The target is a transcriptional regulator from unclassified Bacteroidota, possibly a single domain of it.

Target sequence: MEDTQQEVEFSGPYESAFDVLEDPDRTANLKVRSKLMRRLDDYLREEGLTQEEAADRLNVPQSRISFLVNGKISKFTIDYLLNMCTRAGIEVDVTFRGSRAADPPQ

Starting nanobody, numbered sequentially along the chain: EVQLVESGGGLVQAGGSLGLSCSASGLIVSRAANGWYRQAPGKQREFVARIAEKGKTKYADTVKGRFTISRDNAKNTVYLQMNSLKPEDTAVYYCSSNYRASTPYWGQGTLVTVSS

Predicted structure:
Amino acid sequence: MEDTQQEVEFSGPYESAFDVLEDPDRTANLKVRSKLMRRLDDYLREEGLTQEEAADRLNVPQSRISFLVNGKISKFTIDYLLNMCTRAGIEVDVTFRGSRAADPPQ
Amino acid sequence: EVQLVESGGGLVQAGGSLGLSCSASGLIVSRAANGWYRQAPGKQREFVARIAEKGKTKYADTVKGRFTISRDNAKNTVYLQMNSLKPEDTAVYYCSSNYRASTPYWGQGTLVTVSS
């Protein structure tokens, strides 16, 4: 909950003359990328690295460090971020909550 | 304008101690990573110590156990306490500050000379 803020979610569909369509695939993807980027940003703050040192440590161009700290989420895929986590020594575990996978998109 | 001003350099005999200060203006040291680097004549600048925004410290192997980085957030100042000094510690010492993985700001340096 605290991780994203806008968070929120939707309290359910609403009725109107027009249905409102949401893209749950994009939303789920953005939530995962946001969490990974936040964890990597915390890692950078914990280590105190300069841009050049961070780029060397994570084996990415300096521009990618700049994109990360400026929150440029569209510049990253989940795969790219997971590789950065691995290079940082950050273990990523995936857990599931209840039966939410069966819920329809909102 | 960001300014970092080092002080405390000077001549000291081997085995002695010296404390360096870095007074910052135009940035907040508690919200930055703060570091000390040094450059001996004819050599590349090398890492000495850093303290991250969240307080984690890191030291070069050549100074571990002898040097301590700290900061006083109320004075917006970063310190380097240097004990058991050796002639090979002779260098110009620079402080640095960078917000979250950015290109650092640098001070002008303070000379430390350790005589045999």
């Amino acid at each position: 909950m605290e991780d994203t803020q806008q968070e929120v979610e939707f309290s359910g569909p609403y009725e109107s003359a027009f249905d409102v369509l949401e893209d749950p695939d994009r939303t789920a993807n953005l939530k995962v990328r946001s969490k990974l980027m936040r964890r990597l940003d915390d890692y950078l703050r914990e280590e105190g690295l300069t841009q050049e040192e961070a780029a060397d440590r994570l084996n990415v161009p300096q521009s990618r460090i700049s994109f990360l700290v400026n929150g440029k989420i569209s510049k990253f895929t989940i795969d790219y971020l997971l590789n950065m986590c691995t290079r940082a020594g950050i273990e990523v575990d995936v857990t599931f909550r209840g039966s939410r996978a069966a819920d329809p998109p909102q | 304008e960001v300014q970092l001003v080092e002080s405390g350099g000077g001549l000291v005999q081997a085995g002695g101690s010296l404390g360096l200060s870095c007074s910052a203006s135009g940035l907040i040291v508690s919200r930055a990573a703060n570091g000390w680097y040094r450059q001996a004549p004819g050599k590349q600048r090398e890492f000495v110590a850093r303290i991250a925004e969240k307080g984690k410290t890191k030291y070069a192997d050549t100074v571990k156990g002898r040097f301590t980085i700290s900061r006083d957030n109320a004075k917006n100042t970063v310190y380097l306490q240097m004990n058991s000094l050796k002639p090979e510690d002779t260098a110009v010492y620079y402080c640095s500050s960078n917000y979250r993985a950015s290109t650092p700001y640098w001070g002008q340096g303070t000379l430390v000379t350790v005589s045999s």

All structures and binding changes described here are computational predictions, not experimental observations.

The first candidate combines p.Ala52Asn in CDR2 with p.Arg100Tyr in CDR3. Ala52 grazes target residues Arg45 to Gly48. Arg100 lies against the target's Asp41, Arg45 and Val69, forming a salt bridge with Asp41 and a hydrogen bond to the Val69 backbone. The predicted effect on affinity is strongly detrimental. No reliable complex emerges, and although either larger or differently shaped side chain might fit poorly, their effects cannot be separated.

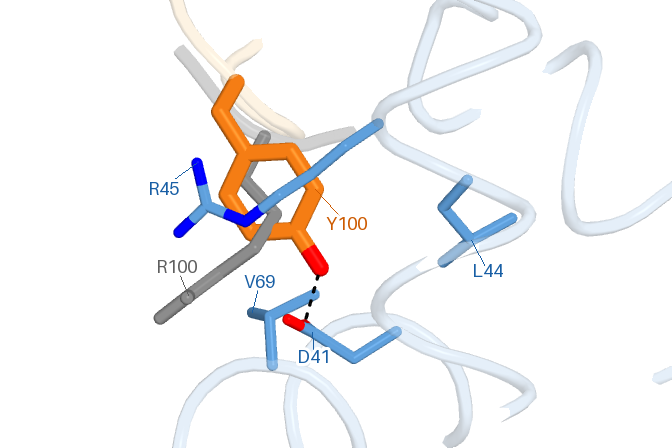
Close-up of p.Arg100Tyr (old side chain gray, new orange) with target residues Asp41, Leu44, Arg45 and Val69 (blue). In every panel, a dashed line is a polar contact in that particular model; some don't hold up in repeat predictions, and the text doesn't count them.

The next candidate carries p.Arg100His alone. Besides pairing with target Asp41, the original arginine holds its positive charge near target Arg45. The model rates the effect on binding as favorable, and this candidate becomes the template, the design on which further substitutions are made. His100 hydrogen-bonds to Asp41 and rests against Asp41, Leu44, Arg45 and Val69. A compact, mostly neutral ring probably suits this mixed patch because it satisfies the acid without repelling Arg45.

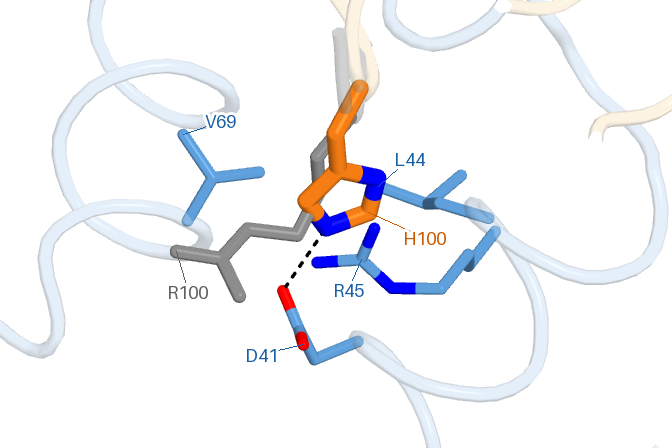
The substitution p.Arg100His with target Asp41, Leu44, Arg45 and Val69.

The substitutions p.Lys58His in CDR2 and p.Asn98His in CDR3 come together. Lys58 has no persistent contact, while Asn98 hydrogen-bonds to the backbone of target Leu49 and leans on Thr50. The variant's predicted binding outperforms the template's, and both histidines are carried forward. His58 bonds to the backbone of target Glu46 and Glu47 and packs against Glu47. His98 bonds along the backbone of the target's Gly48–Thr50 loop and packs against Leu49 and Thr50. Either may contribute by engaging exposed backbone.

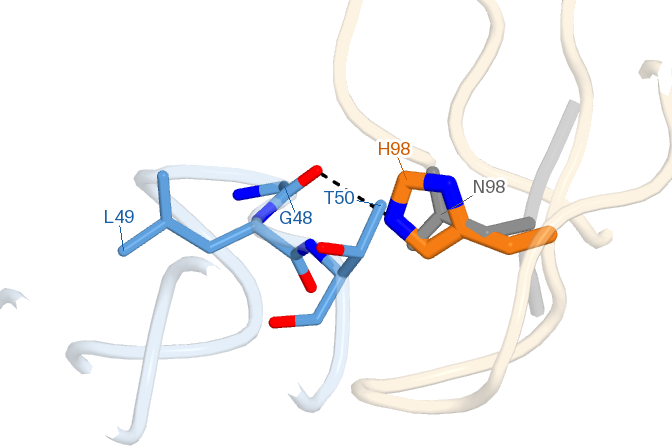
The substitution p.Asn98His with target Gly48, Leu49 and Thr50.

In CDR3, p.His100Arg is paired with p.Thr103Pro. His100 occupies the patch around target Asp41, and Thr103 only brushes target Gln51. The expected effect on affinity is detrimental. Arg100 regains its salt bridge but loses Leu44 and again approaches Arg45. Pro103 makes no lasting contact, and the backbone hydrogen bond between binder Ser102 and target Gln51 disappears. Charge repulsion, a loop constrained by proline, or both could be responsible.

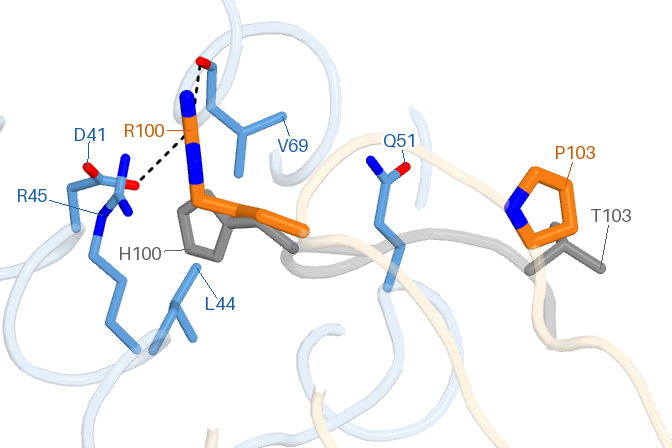
The substitutions p.His100Arg and p.Thr103Pro with target Asp41, Leu44, Arg45, Gln51 and Val69.

Another candidate joins p.Glu53Arg in CDR2 to p.His100Arg. The binder's Glu53 forms a salt bridge with target Arg45, against which His100 also packs. The prediction for binding is highly unfavorable, with no dependable docked structure. A plausible cause is that the pair removes Arg45's acidic partner and puts positive charges at both positions beside it.

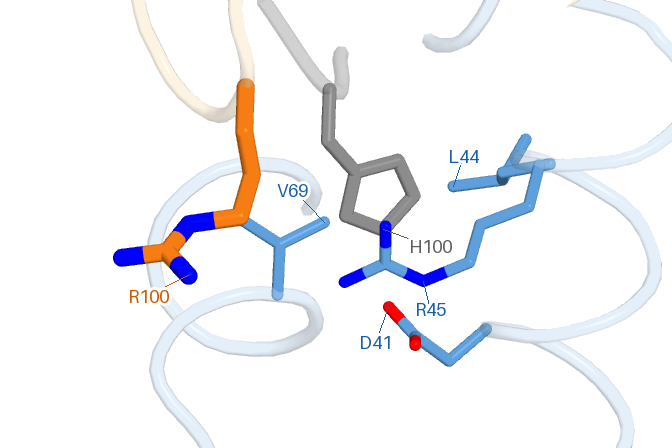
The substitution p.His100Arg, with the variant laid onto the earlier design's pose, beside target Asp41, Leu44, Arg45 and Val69.

In CDR1, p.Ile28Asp and p.Ala32Asn replace residues that have no sustained contact with the target. This variant is predicted to outperform the template in binding and takes its place. Neither new residue contacts the target steadily, so the interface does not explain the gain. An effect on CDR1 shape is conceivable, but neither substitution can be credited individually.

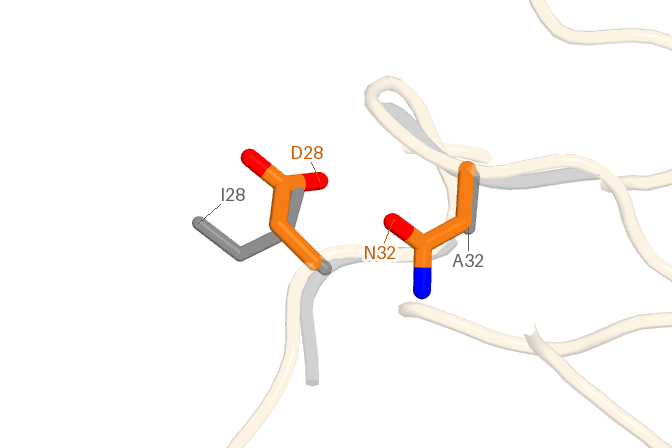
The substitutions p.Ile28Asp and p.Ala32Asn, with no target residue near enough to be drawn.

The reversion p.His98Asn removes the ring that bonds along the target's Gly48–Thr50 backbone. Its computed effect on affinity is detrimental. Asn98 keeps only the Leu49 hydrogen bond and the packing against Thr50, and binder His100 loses touch with target Leu44. Despite small gains elsewhere, the shorter amide appears to hold the loop less completely. This isolates a benefit of His98, although that of His58 remains untested.

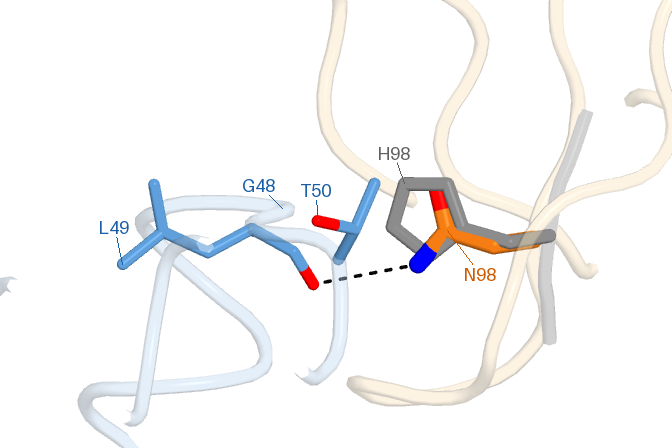
The substitution p.His98Asn with target Gly48, Leu49 and Thr50.

The substitution p.Ser102Asn alters a CDR3 residue whose backbone hydrogen-bonds to the backbone of target Gln51. The model scores its effect on binding as unfavorable. Asn102 preserves that bond, and binder Arg50 and Ala101 even gain contacts, so the contacts do not account for the loss. The larger amide may simply be harder to accommodate.

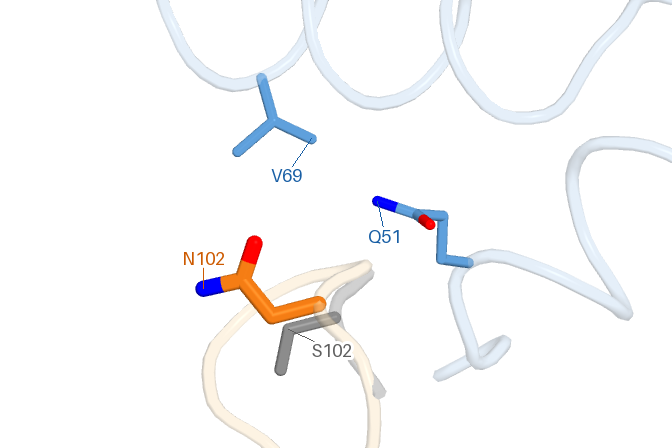
The substitution p.Ser102Asn with target Gln51 and Val69.

Next, p.His100Arg is made alone, replacing the ring that touches target Asp41, Leu44, Arg45 and Val69. In predicted binding, the variant underperforms the template. Arg100 recovers the Asp41 salt bridge and the Val69 backbone bond, but gives up packing on Asp41 and Leu44 and sits close to Arg45. A salt bridge evidently need not pay when it brings poorer packing and a neighboring like charge.

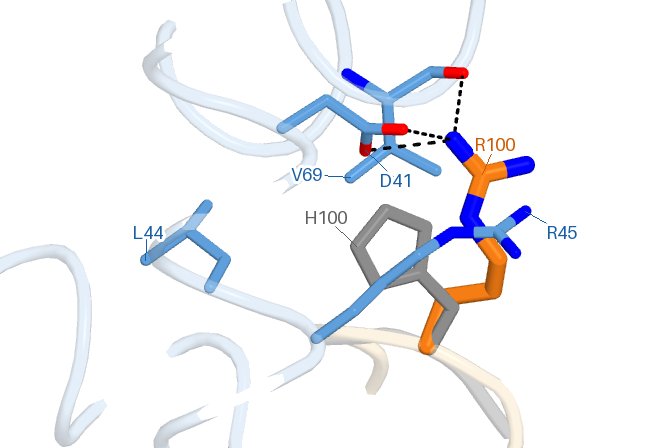
The substitution p.His100Arg with target Asp41, Leu44, Arg45 and Val69.

A further candidate combines p.Glu53Tyr with p.Thr103Ser. Binder Glu53 pairs with target Arg45, whereas Thr103 merely skims target Gln51. The modelled effect on affinity is detrimental. Tyr53 scarcely reaches Arg45, and Ser103 skims Gln51 as threonine does. The missing salt bridge is the likelier cause, though the substitutions are not tested separately.

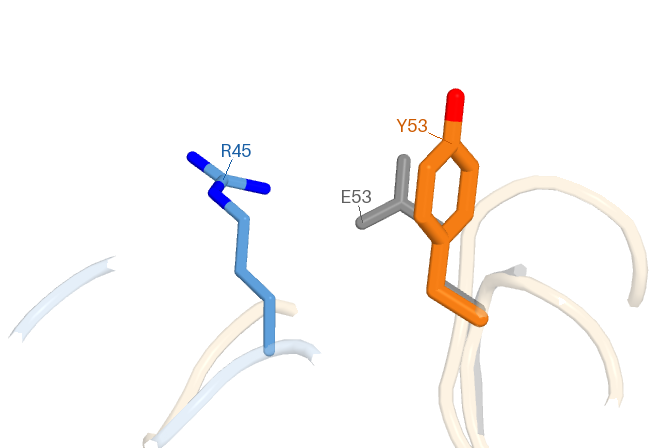
The substitution p.Glu53Tyr with target Arg45.

In CDR1, p.Ala33Val enlarges a side chain resting on target Gly48. The predicted effect on binding is essentially null, and the template is retained. Val33 still rests on Gly48, while binder Arg50 loses its salt bridge to the target's Glu53, and His98 its bonds to Leu49 and Thr50. The extra bulk seems tolerated, but it finds no new partner.

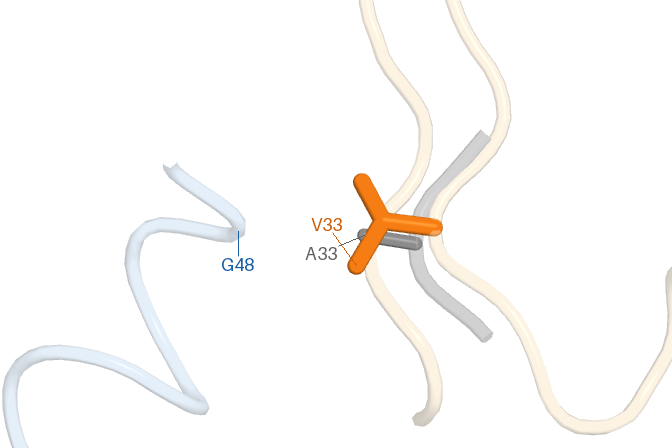
The substitution p.Ala33Val with target Gly48.

With p.Ser102Tyr, an aromatic ring replaces the small residue paired with the backbone of target Gln51. The variant's computed binding falls short of the template's. Tyr102 reaches target Val69 and hydrogen-bonds to Asn70, but the Gln51 backbone bond passes to binder Ala101. His98 also loses its bond to target Thr50, and His100 its packing on Leu44. The ring may win its contacts by displacing the rest of CDR3.

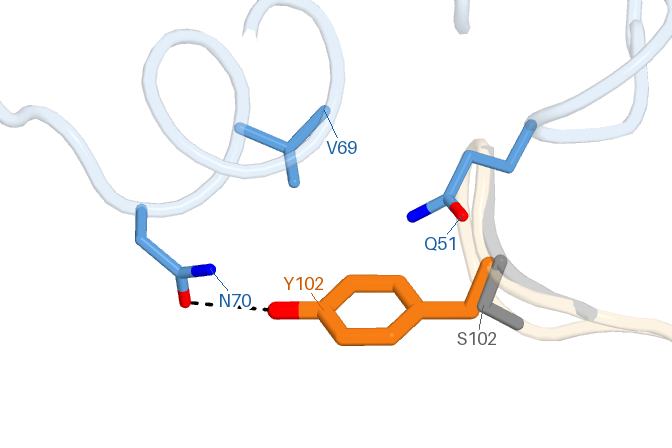
The substitution p.Ser102Tyr with target Gln51, Val69 and Asn70.

At the same position, p.Ser102Thr adds just a methyl group to the residue bonded to target Gln51. No appreciable effect on affinity is expected, and serine stays. Thr102 maintains the backbone bond, with some rearrangement of contacts around binder Arg50 and Ala101. Taken with asparagine and tyrosine, this suggests a preference for a small hydroxyl-bearing side chain.

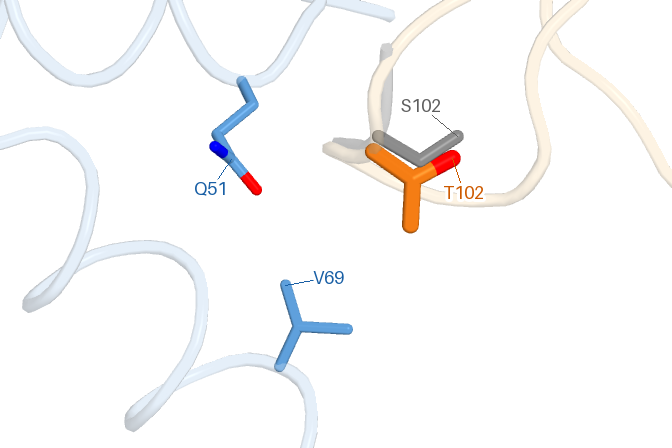
The substitution p.Ser102Thr with target Gln51 and Val69.

The following candidate pairs p.Arg50Thr in CDR2 with p.Ser102Asp. Arg50 bonds to the backbone of target Glu47, lies on Gly48 and forms a salt bridge with the target's Glu53, albeit near Arg57. Ser102 supplies the Gln51 backbone bond. The forecast for binding is severely unfavorable, and the model finds no convincing complex. Threonine lacks arginine's reach and charge, while aspartate adds negative charge against an already acidic surface, so either could be at fault.

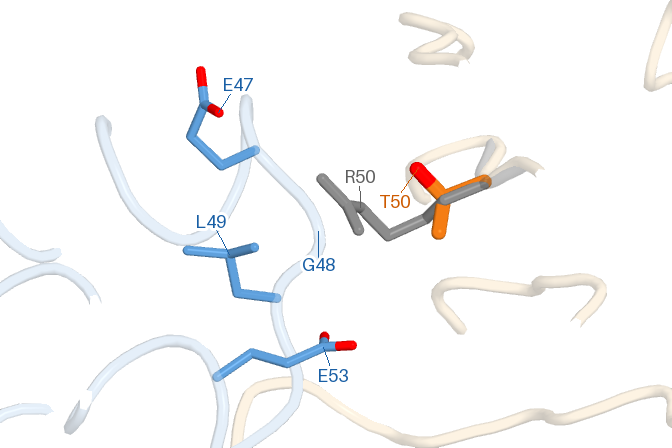
The substitution p.Arg50Thr, with the variant laid onto the earlier design's pose, beside target Glu47, Gly48, Leu49 and Glu53.

The substitution p.His98Thr puts a short, branched residue in place of the histidine spanning target Gly48 to Thr50. This variant is predicted to bind less well than the template. Thr98 packs only against Thr50 and makes none of the backbone hydrogen bonds, and binder His100 again loses Leu44. Like asparagine, threonine is probably too short to engage the whole loop.

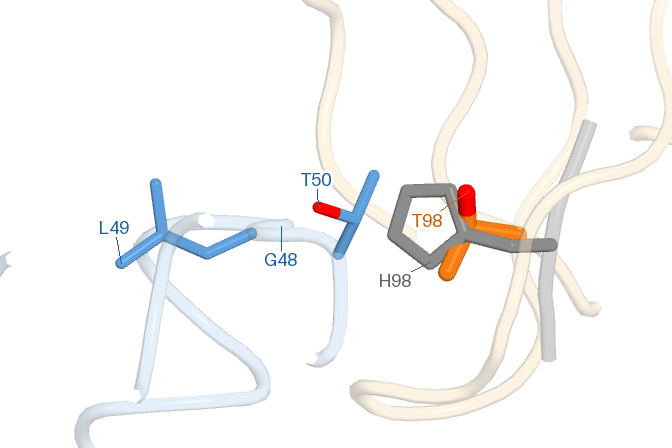
The substitution p.His98Thr with target Gly48, Leu49 and Thr50.

In CDR2, p.Ala52Asp changes the methyl group that lightly touches target Arg45, Glu46, Glu47 and Gly48. The predicted effect on affinity is strongly detrimental, leaving no trustworthy bound arrangement. A carboxylate here would face the target's glutamates at a helix end. Since the candidate containing neutral Asn52 also loses its pose, limited room may matter as well as charge.

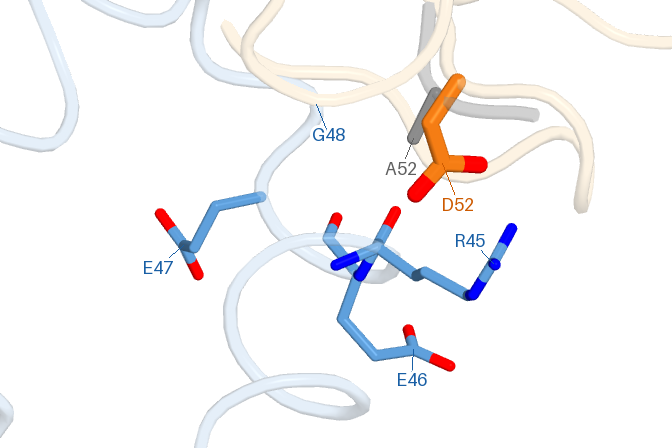
The substitution p.Ala52Asp, with the variant laid onto the earlier design's pose, beside target Arg45, Glu46, Glu47 and Gly48.

The substitution p.Arg50Asn shortens and neutralizes the side chain that contacts the target's Glu47, Gly48 and Glu53. The model rates its effect on binding as highly unfavorable and cannot place the nanobody with confidence. This single change suggests that Arg50 is an anchor, whose length and charge outweigh any repulsion from target Arg57.

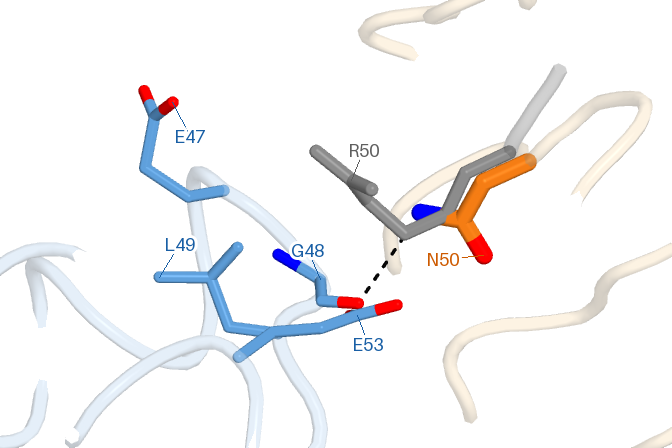
The substitution p.Arg50Asn with target Glu47, Gly48, Leu49 and Glu53.

The best design overall carries p.Ile28Asp, p.Ala32Asn, p.Lys58His, p.Asn98His and p.Arg100His. Its interface is modelled with confidence, and its predicted binding is far better than that of the starting nanobody.

Final sequence: EVQLVESGGGLVQAGGSLGLSCSASGLDVSRNANGWYRQAPGKQREFVARIAEKGKTHYADTVKGRFTISRDNAKNTVYLQMNSLKPEDTAVYYCSSHYHASTPYWGQGTLVTVSS

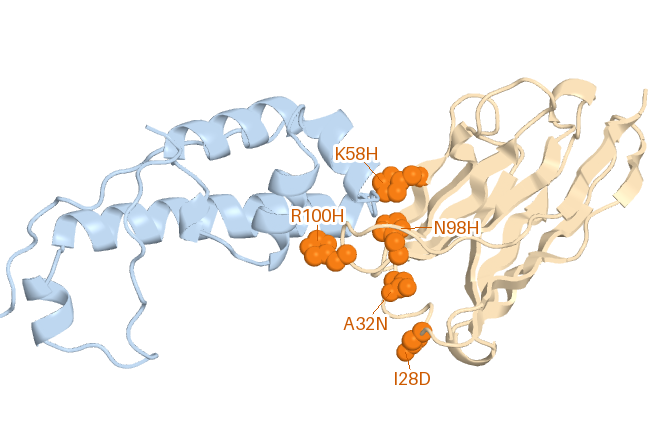
The whole final complex, with the target pale blue, the binder pale orange and side chains that differ from the start as orange spheres.

The predictions favor a binder that grips the target's Gly48–Thr50 loop and its flanking helices. They call for a long, positive Arg50 reaching the target's Glu47 backbone and Glu53, and probably an acid at binder position 53 facing Arg45. Histidine is preferred at 98, to bond along the loop backbone, and at 100, to engage Asp41 while packing on Leu44, Arg45 and Val69. His58, Asp28 and Asn32 are favored only as parts of paired substitutions. Binder Tyr37, bonded to target Glu53, and Pro104, resting on Thr50, persist but are untested.

Small residues suit the remaining positions: alanine at 52, alanine or valine at 33, and serine or threonine at 102. The predictions argue against shortening residue 50 or 98, adding bulk or negative charge at 52, placing larger side chains at 102, and bringing positive charge close to the target's Arg45.